Client: My target is a eukaryotic phosphomannomutase: MTSRKSILYLFDVDGTLTKPRQVITEELKKFLLDDVKSKVTVGLVSGSDYAKIAEQMDGAEVAAKFDYVFCENGVVYYRNGKLISSESILSHLGEKLLQRVINFSLGYMSKIELPAKRGNFVEFRSSMINICPVGRSCSQAERDEFVKYDSIHSIRQKFVDSLKTEFEGSGLTFALGGQISVDVFPTGWDKTYCLNHVADQHFEQIHFFGDKTMAGGNDYEIYNDPRTVGHKVTSPDDTKEQVVRSLNIQ

The starting nanobody is: EVQLVESGGGLVQPGGSLRLSCAASGFTLILGNMSWVRQAPGKGLEWVATINWDGNDIDYVDSVKGRFTISRDNAKKSLYLQMNSLRAEDTAVYYCARVYRAKGEVYYRGQGTLVTVSS

Predicted complex (target, then binder):
Amino acid sequence: MTSRKSILYLFDVDGTLTKPRQVITEELKKFLLDDVKSKVTVGLVSGSDYAKIAEQMDGAEVAAKFDYVFCENGVVYYRNGKLISSESILSHLGEKLLQRVINFSLGYMSKIELPAKRGNFVEFRSSMINICPVGRSCSQAERDEFVKYDSIHSIRQKFVDSLKTEFEGSGLTFALGGQISVDVFPTGWDKTYCLNHVADQHFEQIHFFGDKTMAGGNDYEIYNDPRTVGHKVTSPDDTKEQVVRSLNIQ
Amino acid sequence: EVQLVESGGGLVQPGGSLRLSCAASGFTLILGNMSWVRQAPGKGLEWVATINWDGNDIDYVDSVKGRFTISRDNAKKSLYLQMNSLRAEDTAVYYCARVYRAKGEVYYRGQGTLVTVSS
Repeated sequence: MTSRKSILYLFDVDGTLTKPRQVITEELKKFLLDDVKSKVTVGLVSGSDYAKIAEQMDGAEVAAKFDYVFCENGVVYYRNGKLISSESILSHLGEKLLQRVINFSLGYMSKIELPAKRGNFVEFRSSMINICPVGRSCSQAERDEFVKYDSIHSIRQKFVDSLKTEFEGSGLTFALGGQISVDVFPTGWDKTYCLNHVADQHFEQIHFFGDKTMAGGNDYEIYNDPRTVGHKVTSPDDTKEQVVRSLNIQ
Repeated sequence: EVQLVESGGGLVQPGGSLRLSCAASGFTLILGNMSWVRQAPGKGLEWVATINWDGNDIDYVDSVKGRFTISRDNAKKSLYLQMNSLRAEDTAVYYCARVYRAKGEVYYRGQGTLVTVSS
């Protein structure tokens, strides 16, 4: 009956609805929840967990007012404040493959010389593994030194290349993570993962609003996905302006 | 079912211009990112240009930058390619397409329009 049920607007959070690491403004919050939600179905999609999303949305009560909250690219999914589904790399990939990745990585890192090596080389998360050659327990100064060393010697890129060769065909993606790490996750566990959760709703249109839409950015895949109408935004103010334009075409 | 129909191709001399048009029909959706791709004789498909739904994100392959301009008219469900300073190497069948650039896949394309650049 209403166009609201047939159209979904998905928003990235950081940089799109908020300034980086800041809380959503009262103006934009009211616009989304009072004006936009009355016209279309609204959802959030972020690489962050629910707690971080709720913090940036000015509280869990506010986050719960969105029709969909896709955490960790949709691998963890909430509706109306209730957890609907959760997936993990353990249940998806199995213990054997995960141990092969970890063992290979530890072996590889044991053979490279770096300006420093500390601790916490492997951090196991629910949706990915973070592997850090210098070790996450390093000091800020040691981190900065690794960044400079890596820019010259391509430590992480060579590591990524070795992982890709060793695990070719295993359904894994390997990417540079932050300044000092390599990320390992199942192929397809980018933000397009969340689209799987809404396929059975048969939305006539799915719009995505994001700020990191270039190759290598976190929004690249979902922005370019043929299942979405992608909107490249530069700020929360730009997001509001583009939503107004998009709704007027409706 | 999506239908894309290209037009405006033809024979033109080097240095000349052509304007290609693409009419889209059969959509219940607002058109998302749209592209032009081309296929030269005996070669594979080459991506040429992409424009997002409202025109604020446009990209071109290096070989056509400064010579080709992609544009769209959403009210008419139409996509355009203005081709200036044409060269022999621009000879190809040109397709209006919906492309997933992250994977290099063509989701939809029309039947194409032939552009021949020859003296």

How does it sit?

Consultant: Structures and outcomes here are model predictions, so experiments might disagree. Numbering is sequential along each chain. The binder's CDR1 lies against target Glu204, Gln205 and Ile249. CDR2 meets target Tyr223, the strand from Val229 to Lys232, and Arg245, Ser246 and Ile249. CDR3 covers the target helix and loop from Tyr220 to Thr228.

Client: Does N52I make the binder less effective?

Consultant: Yes, predicted binding is weaker. Binder Asn52 hydrogen-bonds to target Tyr223, which isoleucine's side chain cannot do. The variant has no reliable pose, so that explanation is an inference.

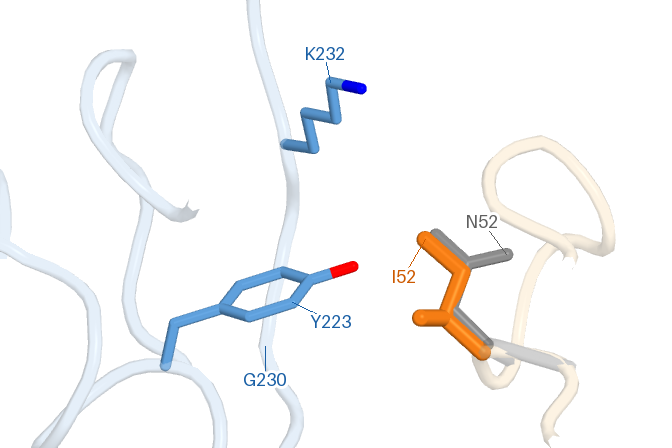
N52I overlaid on the earlier pose near target Tyr223, with the old side chain gray, the new one orange and target residues blue. Here and below, any dashes link polar atoms that lie close in one sampled model; the text goes by what most predictions agree on, which may be fewer bonds.

Client: What's the verdict on Y100H?

Consultant: Unfavourable, with weaker predicted binding. Binder Tyr100 rests against target Asn224, Asp225 and Pro226. Histidine cannot be placed confidently, leaving the cause unclear.

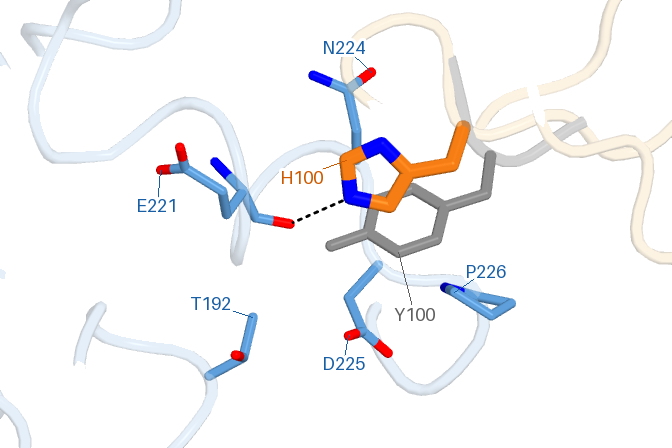
Y100H beside target Asn224, Asp225 and Pro226.

Client: I need to at least match the best design so far. Does G32S clear that bar?

Consultant: No, it is predicted to fall short. Binder Gly32 grazes target Val229. The variant's pose is uncertain, but even serine may crowd the loop or restrict its backbone.

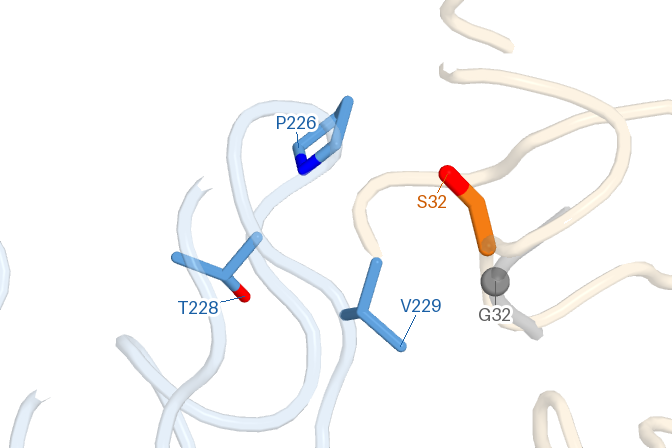
G32S near target Pro226, Thr228 and Val229.

Client: Does G32H weaken binding?

Consultant: Yes, in the prediction. Glycine's light contact with target Val229 gives way to an unresolved pose, perhaps again because a side chain disturbs the loop.

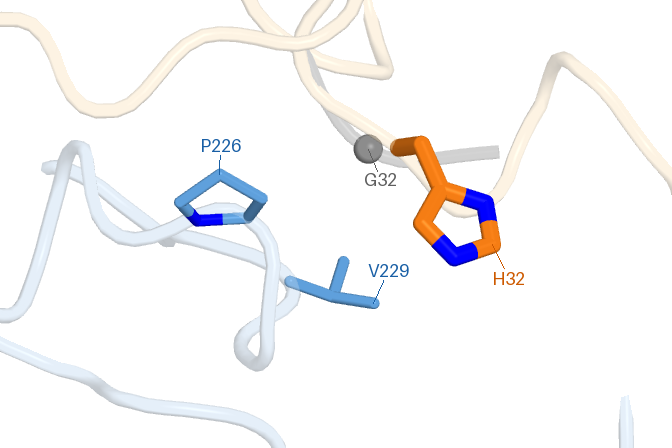
G32H near target Pro226 and Val229.

Client: How does D57Q fare?

Consultant: Unfavourably: computed binding weakens. Binder Asp57 hydrogen-bonds to target Tyr223 and forms a salt bridge with Lys232. Glutamine yields no dependable pose and lacks the carboxylate that probably suits these partners.

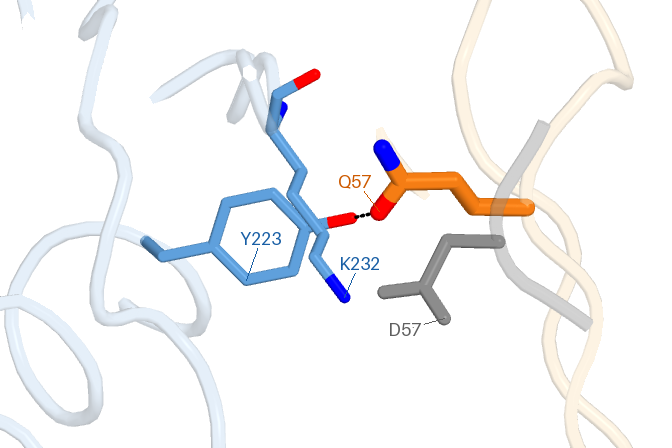
D57Q with target Tyr223 and Lys232.

Client: Does A102G hold its own against the best design so far?

Consultant: No, it is predicted to do worse. Binder Ala102 nestles against target Tyr220 and Glu221. Glycine's placement is uncertain; losing the methyl group may cost packing and loosen CDR3.

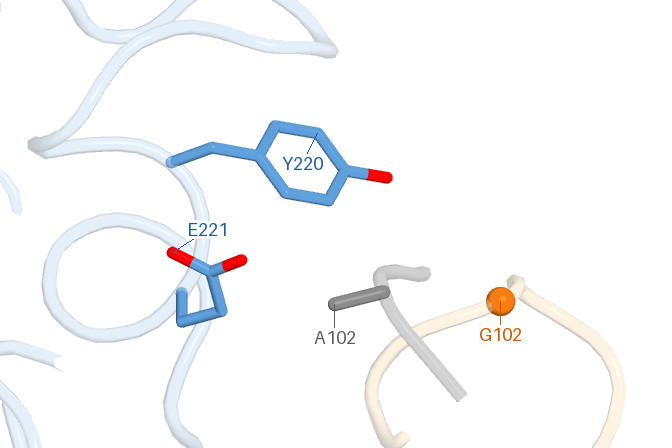
A102G beside target Tyr220 and Glu221.

Client: Is the binder less effective with D54Y?

Consultant: Yes, as modelled. Binder Asp54 forms a salt bridge with target Arg245. Tyrosine removes that charge and adds bulk, either of which might explain why no clear pose emerges.

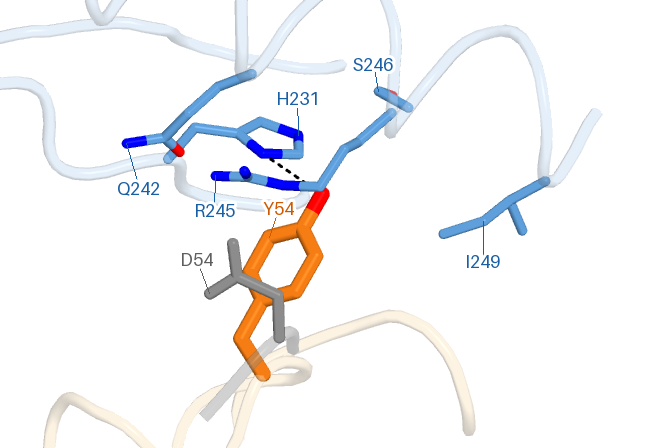
D54Y near target His231 and Arg245.

Client: What's the verdict on N33F?

Consultant: Unfavourable: expected binding drops. Binder Asn33 only brushes target Tyr223, Asn224 and Gly230. A phenyl ring may be too large for this polar spot, though the variant's pose is unreliable.

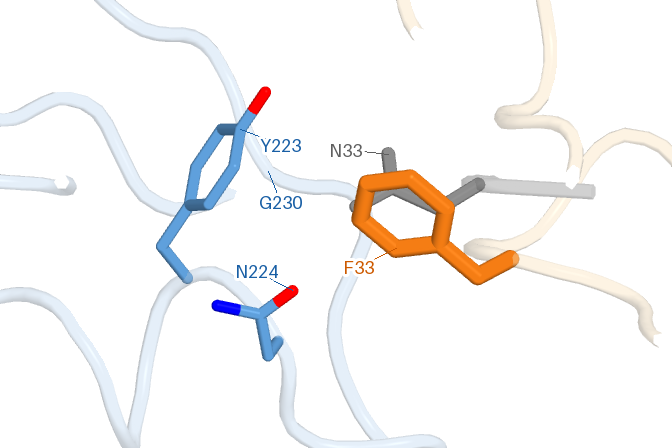
N33F among target Tyr223, Asn224 and Gly230.

Client: Is T28F at least as good as the best design so far?

Consultant: No, its predicted binding falls short. Binder Thr28 has no consistent target contact and the variant has no settled pose, so contacts don't explain this.

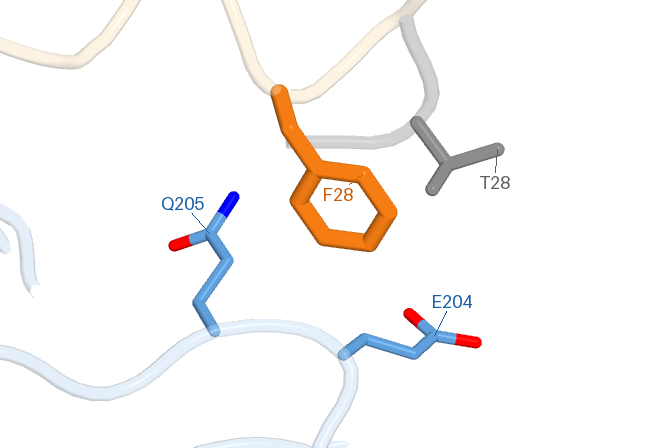
T28F overlaid on the earlier pose near target Glu204 and Gln205.

Client: Does I30S reduce binding?

Consultant: Yes, it is predicted to. Binder Ile30 leans on target Ile249. Small, polar serine probably gives up that hydrophobic contact, although its placement is uncertain. The starting design still leads.

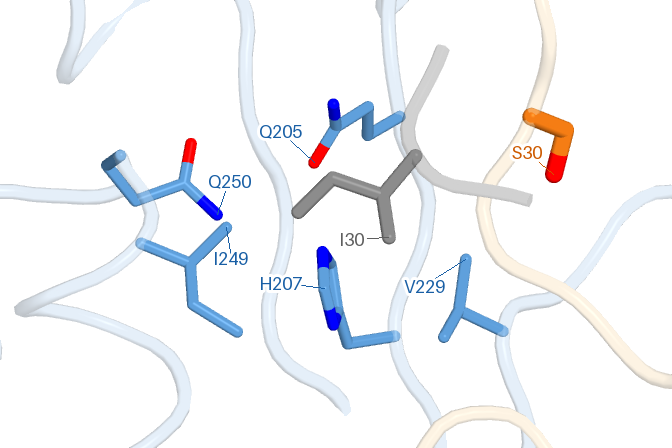
I30S overlaid on the earlier pose near target Val229 and Ile249.

Client: What's the verdict on W53V?

Consultant: Favourable: predicted binding improves greatly, and this becomes the best design so far. Binder Trp53 contacts target Val229, His231, Ser246 and Ile249, with a hydrogen bond to His231. Valine keeps only the packing against Val229 and His231.

Binder Asp54 now touches and hydrogen-bonds to that histidine, while the salt bridges to target Arg245 and Lys232 disappear. A compact hydrophobic side chain may let CDR2 settle better against the strand, outweighing the lost contacts.

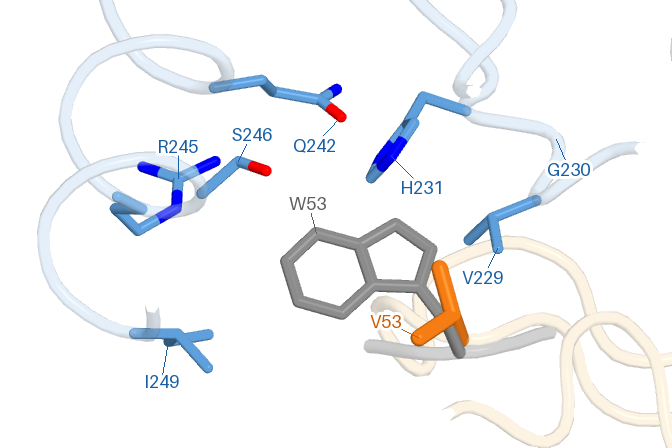
W53V with target Val229, His231, Ser246 and Ile249.

Client: With W53V setting the bar, does adding G32W clear it?

Consultant: No, modelled binding is weaker. Tryptophan loses glycine's faint contact with target Val229 and finds no lasting partner. The binder shifts: its Leu31 gains contact with target Gln205, but its Asn33 loses a hydrogen bond to target Asn224. Binder Arg98 also loses a hydrogen bond to the target's Asp225 backbone and packing against Pro226. The bulk seems to displace other contacts.

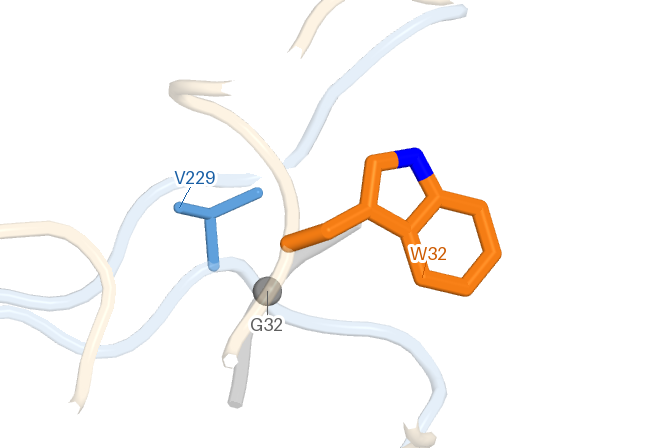
G32W near target Val229.

Client: Does D57V make the W53V design less effective?

Consultant: Yes, far less, by prediction. Here binder Asp57 hydrogen-bonds to target Tyr223 and lies against Lys232; valine gives no trustworthy pose. The salt bridge is already absent, suggesting that aspartate's hydrogen bond and fit matter in themselves.

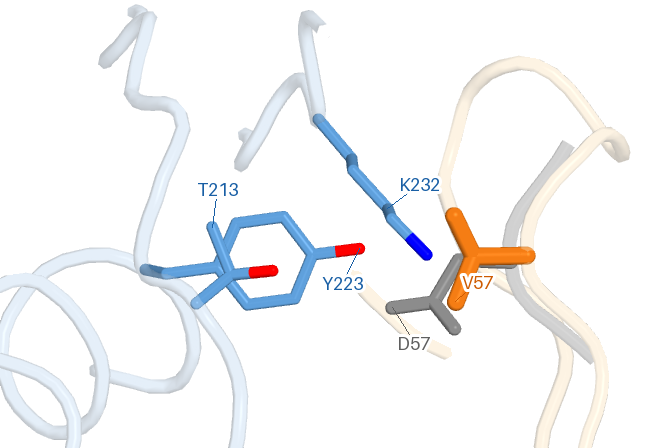
D57V overlaid on the earlier pose near target Tyr223 and Lys232.

Client: How does G32E fare?

Consultant: Very unfavourably, with much weaker predicted binding. Glutamate makes no stable contact where glycine skims target Val229. Binder Asn33 again loses its bond to target Asn224, and binder Arg98 its packing against target Pro226. Small, aromatic and acidic replacements all do worse, suggesting a need for glycine's size or flexibility.

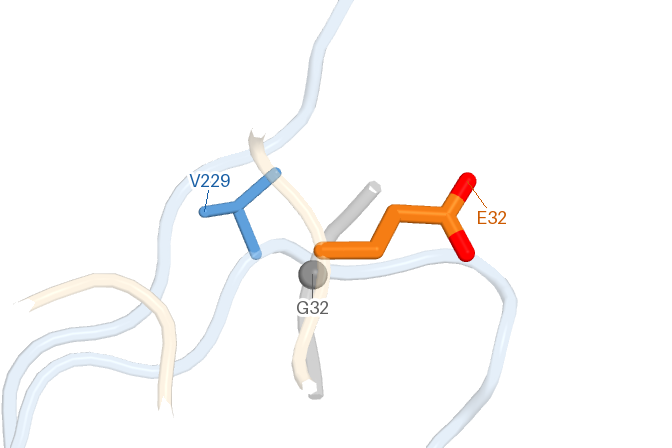
G32E near target Val229.

Client: Does D54Y, now alongside W53V, at least match the best design so far?

Consultant: No, it is predicted to fall far short. Binder Asp54 now packs against and hydrogen-bonds to target His231, while tyrosine again leaves the pose unresolved. A short acidic side chain appears preferable with either partner.

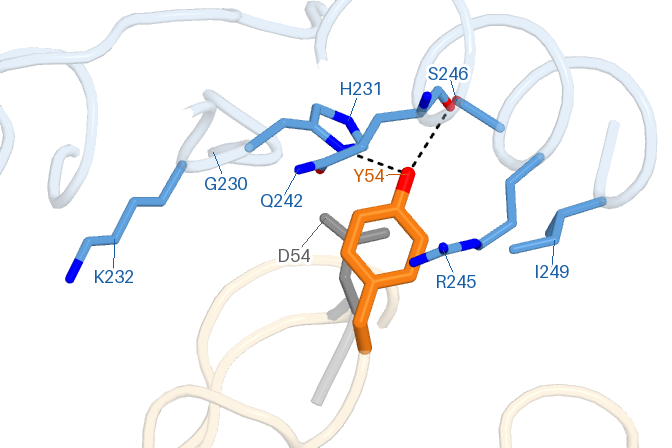
D54Y near target His231, Gln242 and Arg245.

Client: Does V99Y render the binder less effective?

Consultant: No, more effective in the prediction, so the substitution is carried forward with W53V. Binder Val99 just reaches target Asn224, and tyrosine has no persistent target contact. Contacts don't explain the gain; an effect on CDR3's shape is one possibility.

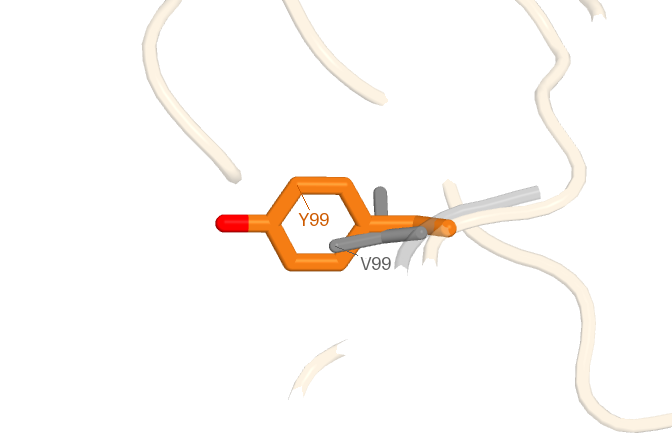
V99Y, with no target residue close enough to be drawn.

Client: What's the verdict on adding Y100N to W53V/V99Y?

Consultant: Favourable: computed binding improves, and it is kept. Binder Tyr100 contacts target Asn224, Asp225 and Pro226, here with a hydrogen bond to Asp225. Asparagine retains only Asn224 and Pro226, while binder Asp57 regains its salt bridge with target Lys232, perhaps through subtle reseating. Smaller size alone is a doubtful explanation, since histidine does worse, albeit in the starting design.

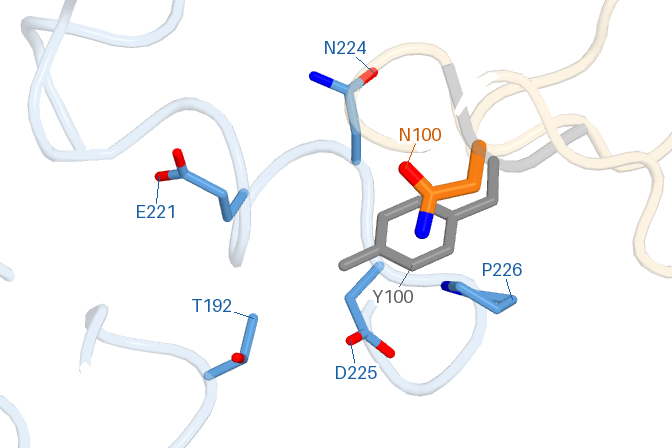
Y100N beside target Asn224, Asp225 and Pro226.

Client: Which candidate ranks highest overall?

Consultant: W53V/V99Y/Y100N, with a confidently modelled interface and far better predicted binding than the start: EVQLVESGGGLVQPGGSLRLSCAASGFTLILGNMSWVRQAPGKGLEWVATINVDGNDIDYVDSVKGRFTISRDNAKKSLYLQMNSLRAEDTAVYYCARYNRAKGEVYYRGQGTLVTVSS

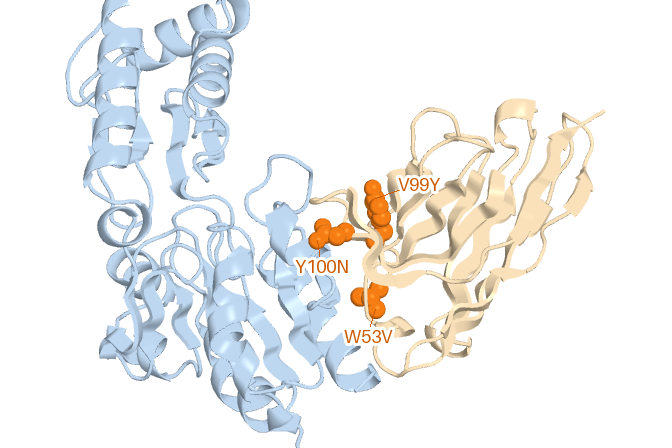
The final complex, with the target pale blue, the binder pale orange and the W53V/V99Y/Y100N side chains as orange spheres.

Client: What does this target want from a binder?

Consultant: The predictions favour short polar side chains in CDR2 around a compact hydrophobic Val53, which rests on target Val229. Binder Asn52 and Asp57 hydrogen-bond to target Tyr223, and binder Asp54 to target His231. Target Lys232 offers its backbone to binder Asn56 and its charge to binder Asp57.

In CDR1, they favour keeping Gly32 and hydrophobic Ile30, with binder Leu31 against target Gln205 and Val229, and binder Asn33 bonded to the backbone of target Tyr223.

In CDR3, Arg98, Asn100 and Tyr107 gather around target Pro226, the arginine hydrogen-bonding to that loop's backbone. The binder's Arg101 backbone and Ala102 meet target Tyr220. Tyrosine is favoured at binder position 99 despite lacking a steady contact.

The predictions argue against bulky rings at binder positions 28, 33, 53 and 54, replacing its Gly32, trimming its Ile30 or Ala102, and changing the polar groups that hold target Tyr223.